Student: Which surface of the target does the binder cover? The target is an L,D-TPase catalytic domain-containing protein from Alphaproteobacteria, and the binder is a 93-residue minibinder.

Target: MVPDVRRRGIVVNLAELRLYYFPRKGPPETHAIGIGRDGVETPRGKTKIVRKRKNPTWYPTAATRRDNPGLPKVVPPGPDNPLGTRALYLGWPTYLIHGTSKPYGVGRRVSRGCIRLYPEQIEALYDKVPIGTPVTVLDQTIKAGWHEGELYLEAHPDMDQLEELEATYRMTLKPPPPVHDYIREKAGEAADRIDWDFVDAELVARRGYPVRITRPAGARRLALREPLAAVAPGVKPASPFDLY

Starting binder: MSALEKIKRKFLRKVEKELRRALRESSSESERSFARSLLEVVEEMKKAKSESQFKYYFGLLRRGYPGLPPEFRYKVWEYMLEFAKEVQEEESR

Computed backbone of the complex, before any changes:
Amino acid sequence: MVPDVRRRGIVVNLAELRLYYFPRKGPPETHAIGIGRDGVETPRGKTKIVRKRKNPTWYPTAATRRDNPGLPKVVPPGPDNPLGTRALYLGWPTYLIHGTSKPYGVGRRVSRGCIRLYPEQIEALYDKVPIGTPVTVLDQTIKAGWHEGELYLEAHPDMDQLEELEATYRMTLKPPPPVHDYIREKAGEAADRIDWDFVDAELVARRGYPVRITRPAGARRLALREPLAAVAPGVKPASPFDLY
Amino acid sequence: MSALEKIKRKFLRKVEKELRRALRESSSESERSFARSLLEVVEEMKKAKSESQFKYYFGLLRRGYPGLPPEFRYKVWEYMLEFAKEVQEEESR
Repeated sequence: MVPDVRRRGIVVNLAELRLYYFPRKGPPETHAIGIGRDGVETPRGKTKIVRKRKNPTWYPTAATRRDNPGLPKVVPPGPDNPLGTRALYLGWPTYLIHGTSKPYGVGRRVSRGCIRLYPEQIEALYDKVPIGTPVTVLDQTIKAGWHEGELYLEAHPDMDQLEELEATYRMTLKPPPPVHDYIREKAGEAADRIDWDFVDAELVARRGYPVRITRPAGARRLALREPLAAVAPGVKPASPFDLY
Repeated sequence: MSALEKIKRKFLRKVEKELRRALRESSSESERSFARSLLEVVEEMKKAKSESQFKYYFGLLRRGYPGLPPEFRYKVWEYMLEFAKEVQEEESR
């Protein structure tokens, strides 16, 4: 689901590991992104594309070379270059959106908080994104949006929960965050159709996909043996752009 | 075999099954190539000779699975949640 932000230029939601692109003309796009284990250091806020390079040369930072002693000071374009074939440079020094030499496997880190796309996706995105394109980076874990007369909730883990999972194989559950007024405001006149017990269960579960949280208009709440999403998850929206 | 090793094997079996389904059912070569890359990660996790090696590849899987098409991505995440719950329950005994 597209984050609750102005649909302009590039929007990166670190919580879902996705990038959204809203061109001035033509249909919007979305791409999965990868970030390093240092992804928590990606700045949030507004910036823009300030420079573009095809087949970039990589200049690893001194910190990166200390962590990888065999790295040269200069890595030319080619299959050993972790930037891949395209780089989009942000207004924040050292931060960029780039490709990769390998989709996911053994690879070298470029810098803290780098945003990576698949080779095909970065190449397609690069050709469409002019210099000066606004870029918003946010970390929105909880989103609600309408699809076909029903309200959907999408809840993702917080970054610290993901870091715990990687380090320990465990993920400490958190109580529902204070987002009920946000959800009620999204629902508007349909607030009476919200299943609030199910909302709270989903805000804990953090399943990372849109789940229906409303009953159909005119339908009464029924005593179900299972939660609404478990019994009738509904048709998941085919596109994140279909939720508003 | 230890309880943790049984939990790991169950998790890897479920994830592997889903990734092989993604490989068979995906319509684009980009999606199939990505599923193959994650299958390589799963194979390294099966062959891991230390906890450090297993955790390294687990991190690659956790950071990489969002690149799957939505249907397969959601299932892999469900299996990660199940894995985390089972580990926590075992450690609480």

Tutor: It covers the target's helix bearing Leu165 and Glu166, the following loop with Tyr169, Arg170 and Met171, and patches around Leu17, Tyr104, Tyr118 and Tyr209. All structures and binding changes here come from a computational model, not from measurement.

Student: What is the predicted verdict on the binder swaps S37E and K55R together: help, hindrance or neither?

Tutor: A help. On helix 2, Ser37 only grazes the target's Pro103 and Tyr104, while the longer Glu37 rests against both. On helix 3, Arg55 keeps lysine's hydrogen bond to the target's Ala167 backbone and contact with Tyr169, and adds packing against Ala167. Extra reach may help at either position. This mutant becomes the running best.

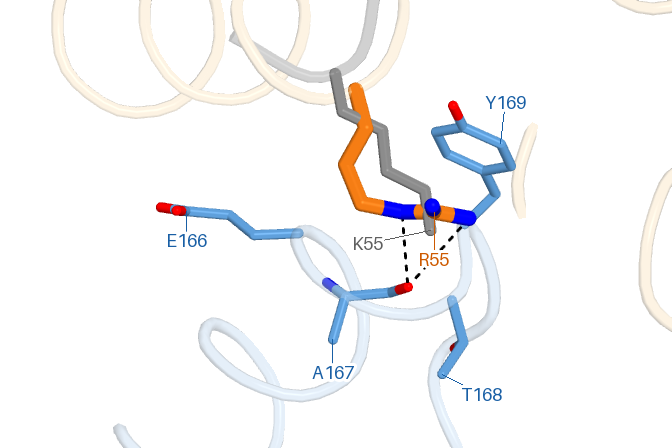
K55R beside the target's Ala167 and Tyr169, with the old side chain gray, the new one orange and target residues blue. These views use one predicted model apiece and draw its polar contacts as dashes; the text counts only contacts that most of the models share.

Student: True or false: against the running best, E37D with R63M is predicted to favor binding.

Tutor: False; it is strongly disfavored, with no reliable placement of the binder. Aspartate shortens the side chain lying against the target's Pro103 and Tyr104, and neutral methionine cannot keep Arg63's salt bridge to the target's Glu166. Either could be responsible.

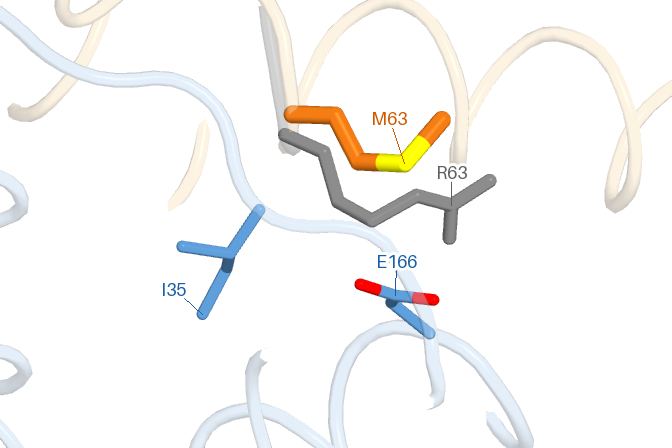
R63M laid onto the earlier pose, near the target's Ile35 and Glu166.

Student: Does Q88A with E91R outperform the running best in predicted binding?

Tutor: No, it falls far short, and its docking is uncertain. On helix 4, Gln88 brushes the target's Arg170 and Glu91 forms a salt bridge with it. Arginine at 91 would plausibly turn attraction into repulsion, though that swap isn't isolated.

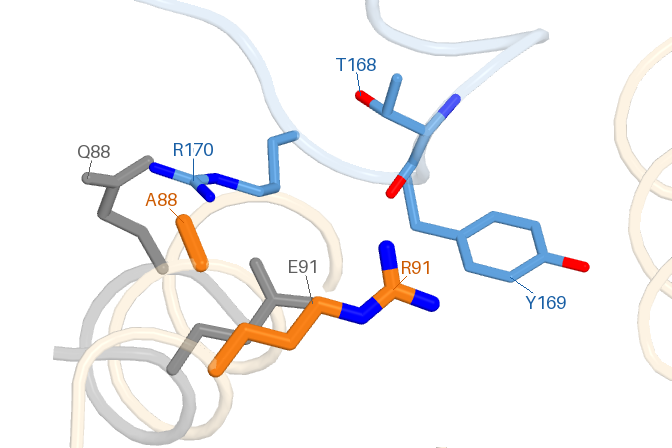
E91R and Q88A laid onto the earlier pose, near the target's Arg170.

Student: Your verdict on L60A for predicted binding?

Tutor: A help. Leu60, on helix 3, only skims the target's Gly105 and Val106, and Ala60 has no lasting contact. The contacts don't explain the gain, though a smaller side chain may leave that loop more room. L60A joins the running best.

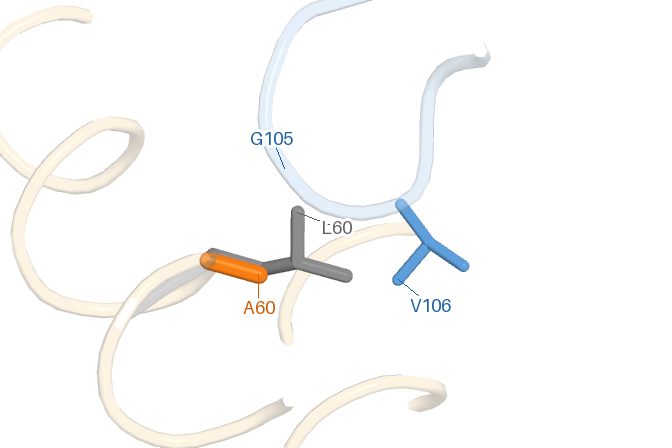
L60A near the target's Gly105 and Val106.

Student: True or false: E51M should favor modelled binding.

Tutor: False; it is heavily disfavored, and no dependable pose emerges. Glu51, on helix 3, lies against the target's Tyr169 and hydrogen-bonds to it. Methionine offers similar length but no carboxylate, suggesting that the polar contact matters.

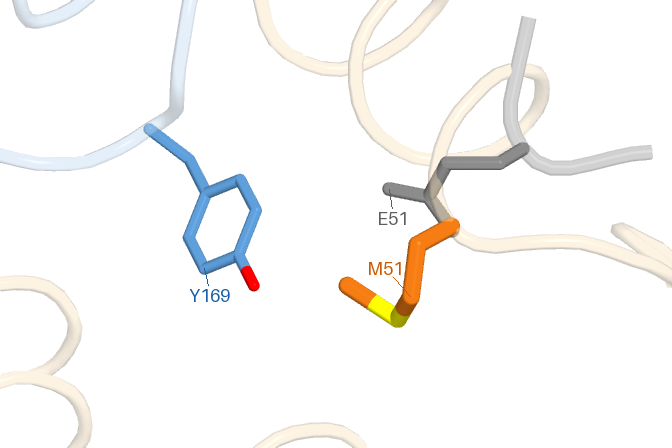
E51M near the target's Tyr169.

Student: Is it correct that F34N with Y74S beats the running best in the predictions?

Tutor: Incorrect; it does far worse. Phe34, on helix 2, touches the target's Tyr104 and Tyr118, whereas Asn34 keeps only Tyr118. Ser74, on helix 4, still meets the target's Tyr209. Binder Ser30 gains a hydrogen bond to Gln121, but contacts with the target's Tyr169 and Arg170 are lost. Removing two rings probably costs buried surface.

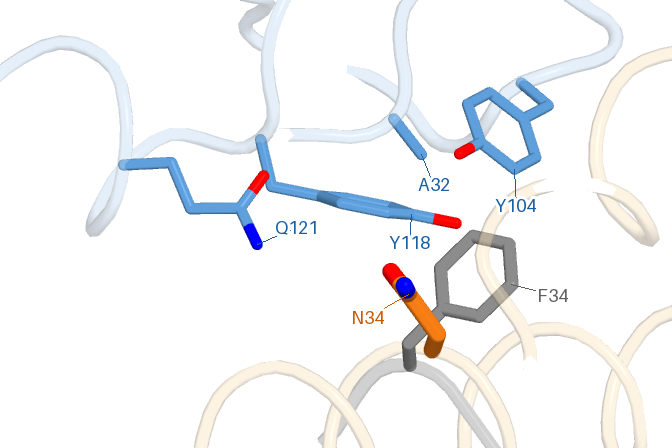
F34N near the target's Tyr104 and Tyr118, with the old binder laid onto the new pose.

Student: F58L with G67S: a predicted help, hindrance or neither?

Tutor: A big hindrance, leaving the pose in doubt. Phe58, on helix 3, spans the target's Leu165, Glu166 and Tyr169, which leucine may cover less well. Gly67 sits near the target's Ala32 and Tyr118, where serine might crowd. The two effects can't be separated.

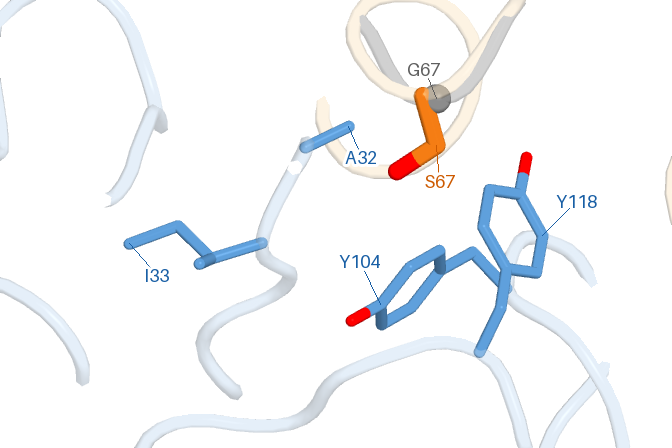
G67S laid onto the earlier pose, near the target's Ala32 and Tyr118.

Student: True or false: S30E, P66Y and K85E together are expected to favor binding.

Tutor: False; they disfavor it greatly. Position 30 trades a glancing contact with the target's Glu120 for one with Gln121. Tyr66 keeps proline's contact with the target's Leu17 and adds Glu16. Neither lysine nor glutamate at 85 steadily touches the target. These contacts don't account for the drop.

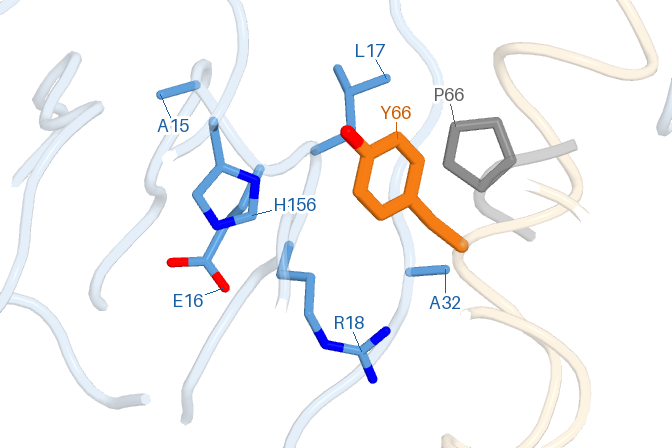
P66Y near the target's Glu16, Leu17 and His156.

Student: Does A84Y outperform the running best in modelled binding?

Tutor: No, it underperforms badly and finds no trustworthy pose. Ala84, on helix 4, sits against the target's Arg170, so a tyrosine ring probably has no room.

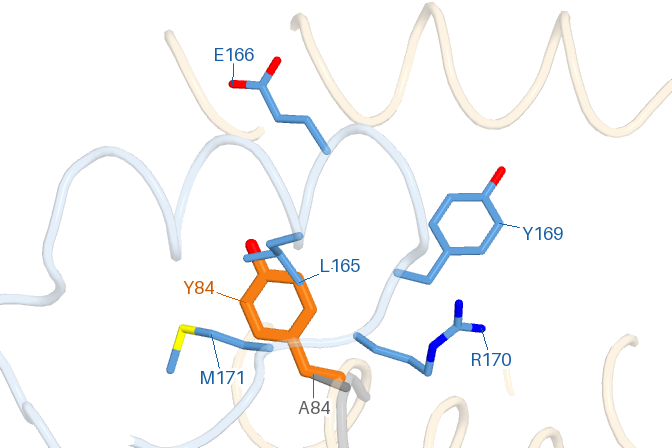
A84Y laid onto the earlier pose, near the target's Tyr169, Arg170 and Met171.

Student: What is the computed verdict on E37L with L81Y?

Tutor: A large hindrance. Leu37 extends glutamate's contact with the target's Pro103 to Tyr104 and Tyr118. But Leu81, on helix 4, rests on the target's Met171, which Tyr81 merely brushes. The binder shifts, losing Phe34's contact with the target's Tyr104 and Arg55's backbone hydrogen bond to Tyr169. The local gain seems not to repay those losses.

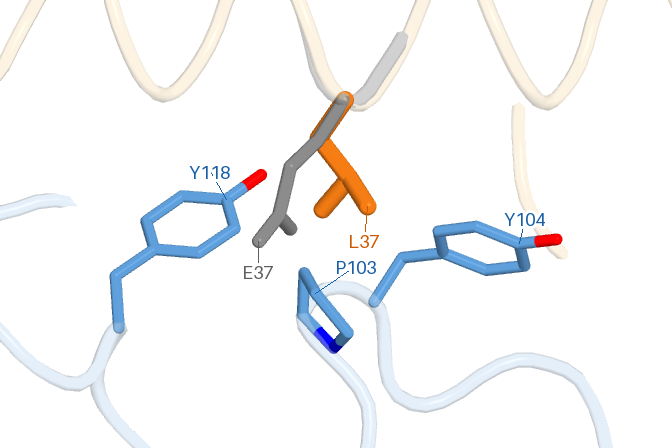
E37L near the target's Pro103, Tyr104 and Tyr118, with the old binder laid onto the new pose.

Student: True or false: L38K would favor predicted binding.

Tutor: False; it is much worse. Neither residue at this helix 2 position steadily contacts the target. Yet the binder moves, with Phe34 leaving the target's Tyr104 and Phe58 leaving Glu166, despite new contacts elsewhere. Leucine may support the binder's own packing in a way charged lysine cannot.

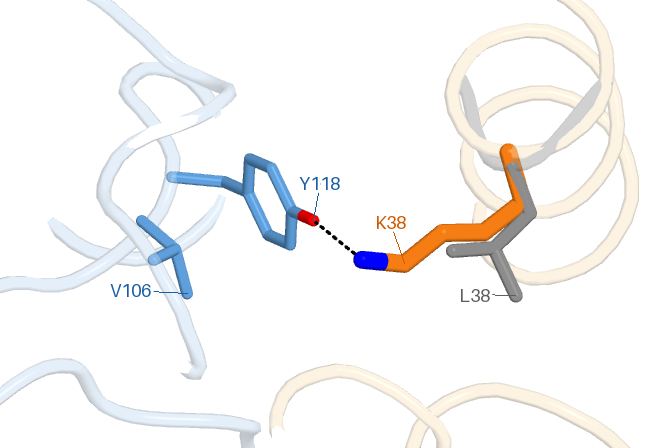
L38K near the target's Val106 and Tyr118, with the old binder laid onto the new pose.

Student: Is Y74T with V87S predicted to outperform the running best?

Tutor: No, it trails far behind, with no settled docking. Tyr74 lies against the target's Tyr209, and Val87 against its Tyr169. Both swaps put smaller, polar groups on helix 4, probably weakening its fit against those rings.

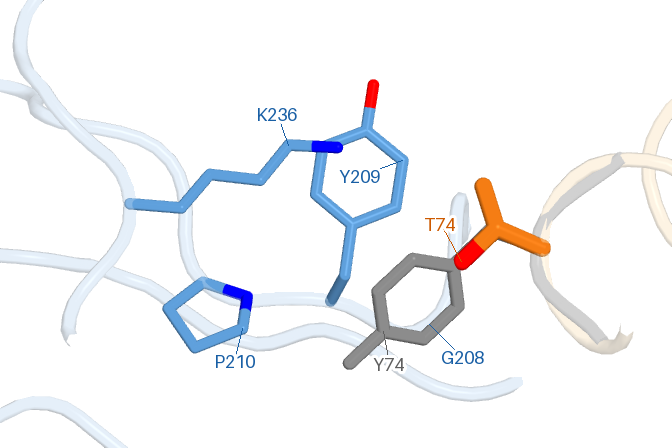
Y74T laid onto the earlier pose, near the target's Tyr209.

Student: Do S30D, E51V and F58Y together help or hinder in the model?

Tutor: They hinder severely, and the placement is unreliable. Asp30 adds an acid where serine grazes the target's Glu120. Val51 cannot make glutamate's hydrogen bond to the target's Tyr169, and Tyr58 adds a hydroxyl where phenylalanine meets Leu165, Glu166 and Tyr169. Losing Glu51 is a plausible cause, given E51M.

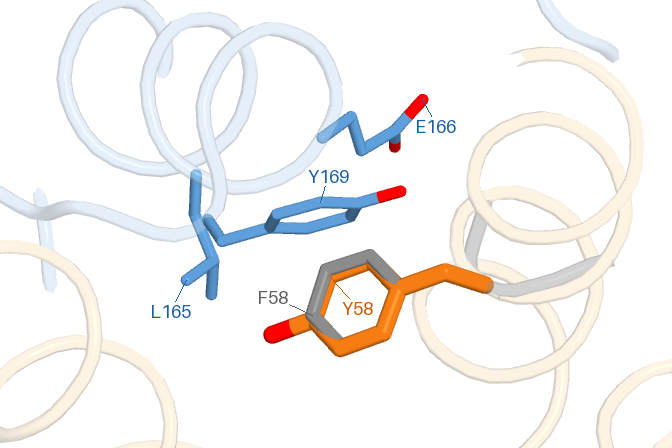
F58Y laid onto the earlier pose, near the target's Leu165, Glu166 and Tyr169.

Student: True or false: E91M is expected to favor binding.

Tutor: False; it is sharply disfavored, with no convincing pose. Glu91 both rests against the target's Arg170 and pairs with its charge. Methionine cannot form that salt bridge, so this result, like the mutant containing E91R, points to a preference for an acid.

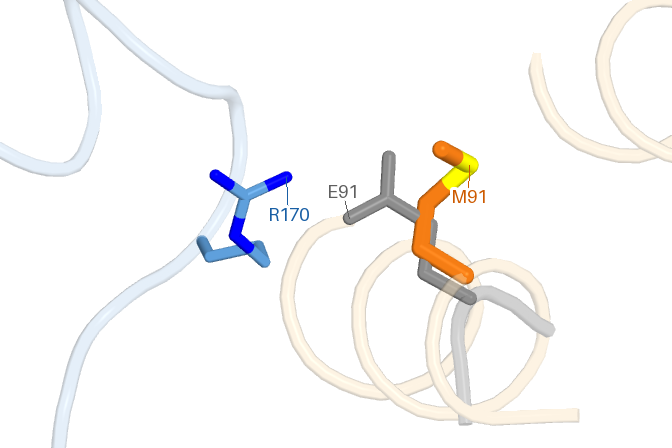
E91M laid onto the earlier pose, near the target's Arg170.

Student: Is it correct that K8R with S33G outperforms the running best computationally?

Tutor: Incorrect; it underperforms by a wide margin. On helix 1, Arg8 loses lysine's faint contact with the target's Tyr169. Unlike serine, Gly33 makes a backbone hydrogen bond to the target's Tyr118. Helix 2 gains further contacts, but the binder loses some with the target's Glu166, Tyr169 and Arg170, apparently a poor trade.

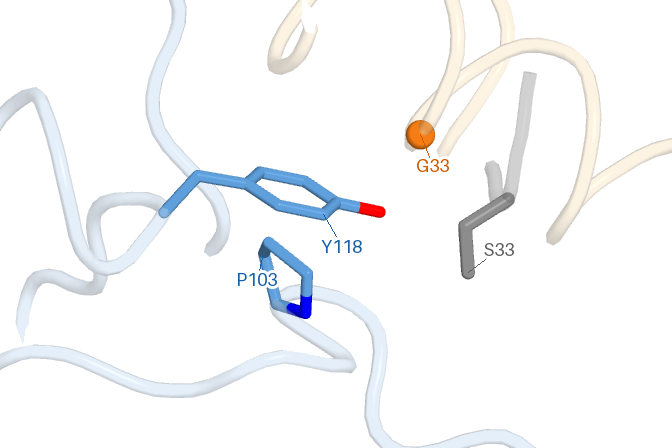
S33G near the target's Pro103 and Tyr118.

Student: And the predicted verdict on E37S, G67V and Y74E?

Tutor: A major hindrance. Position 37 moves from the target's Pro103 to Tyr118, and position 67 from skimming Ala32 and Tyr118 to skimming Arg18. Glu74 hardly reaches the target's Tyr209, which tyrosine lay against. The binder shifts and Phe34 loses both its tyrosine partners, which may matter, but no single swap can be blamed.

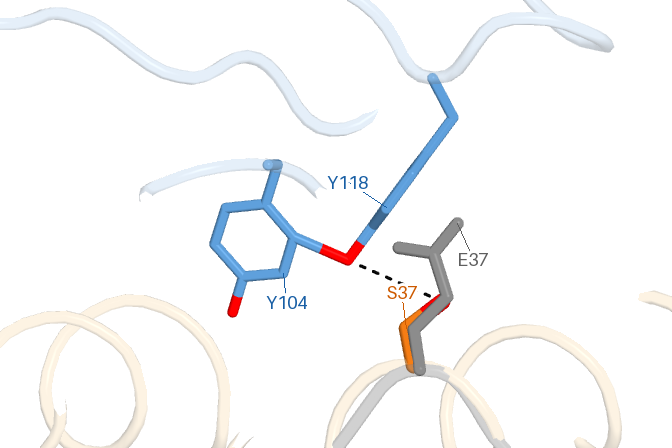
E37S near the target's Tyr104 and Tyr118, with the old binder laid onto the new pose.

Student: True or false: S30E, Y65Q and P66Y together would favor modelled binding.

Tutor: True, and all three carry forward. Where serine only grazed the target's Glu120, Glu30 hydrogen-bonds to His31 and the Ala32 backbone and touches Gln121. Tyr66 keeps the target's Leu17, adds Glu16 and hydrogen-bonds to His156. Position 65 has no steady contact before or after. The pose shifts, bringing binder Ser33 against the target's Tyr118 but losing Arg55's backbone bond to Tyr169. S30E and P66Y fared badly alongside K85E, so their value seems to depend on the accompanying swap.

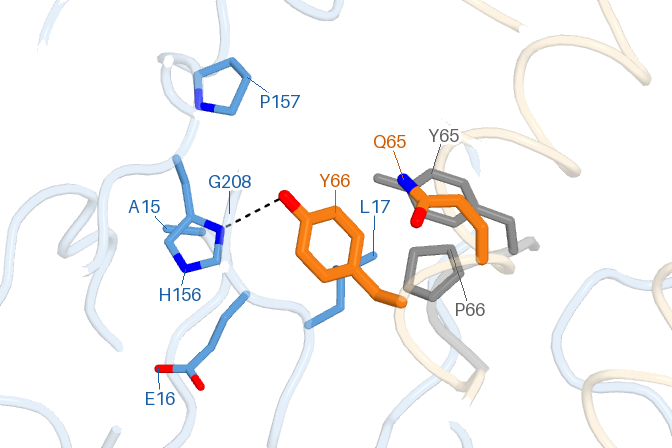
P66Y and Y65Q near the target's Glu16, Leu17 and His156.

Student: Which design comes out best overall?

Tutor: That one, carrying S30E, S37E, K55R, L60A, Y65Q and P66Y. It is predicted to bind far better than the start, with a confidently modelled interface.

Final binder: MSALEKIKRKFLRKVEKELRRALRESSSEEERSFARELLEVVEEMKKAKSESQFRYYFGALRRGQYGLPPEFRYKVWEYMLEFAKEVQEEESR

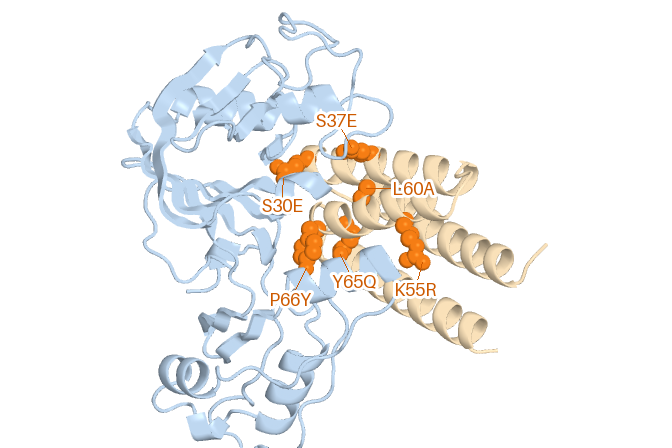
The whole final complex, target pale blue and binder pale orange, with side chains that differ from the start as orange spheres.

Student: So what does this target want from a binder?

Tutor: The predictions favor surrounding the target's Tyr169 with binder Phe54, Phe58, Phe83 and Val87, a small Ala84, and hydrogen bonds from Glu51 and Arg55. The target's Glu166 pairs with binder Arg62 and Arg63, and its Leu165 and Met171 meet Trp77. Its Arg170 appears to prefer an acid at 91, although that salt bridge isn't evident in the final pose.

Around the target's Tyr104 and Tyr118, they favor aromatic Phe34, long polar Glu37 and small Ala60. Binder Tyr74 covers the target's Tyr209, while Glu30 and Tyr66, with Gln65 present, reach its His31 and His156. Many of these preferences rest on combined swaps or contacts alone.

The clearest things to avoid, by these predictions, are methionine in place of the acids at 51 and 91, a bulky ring at 84, and lysine in place of Leu38.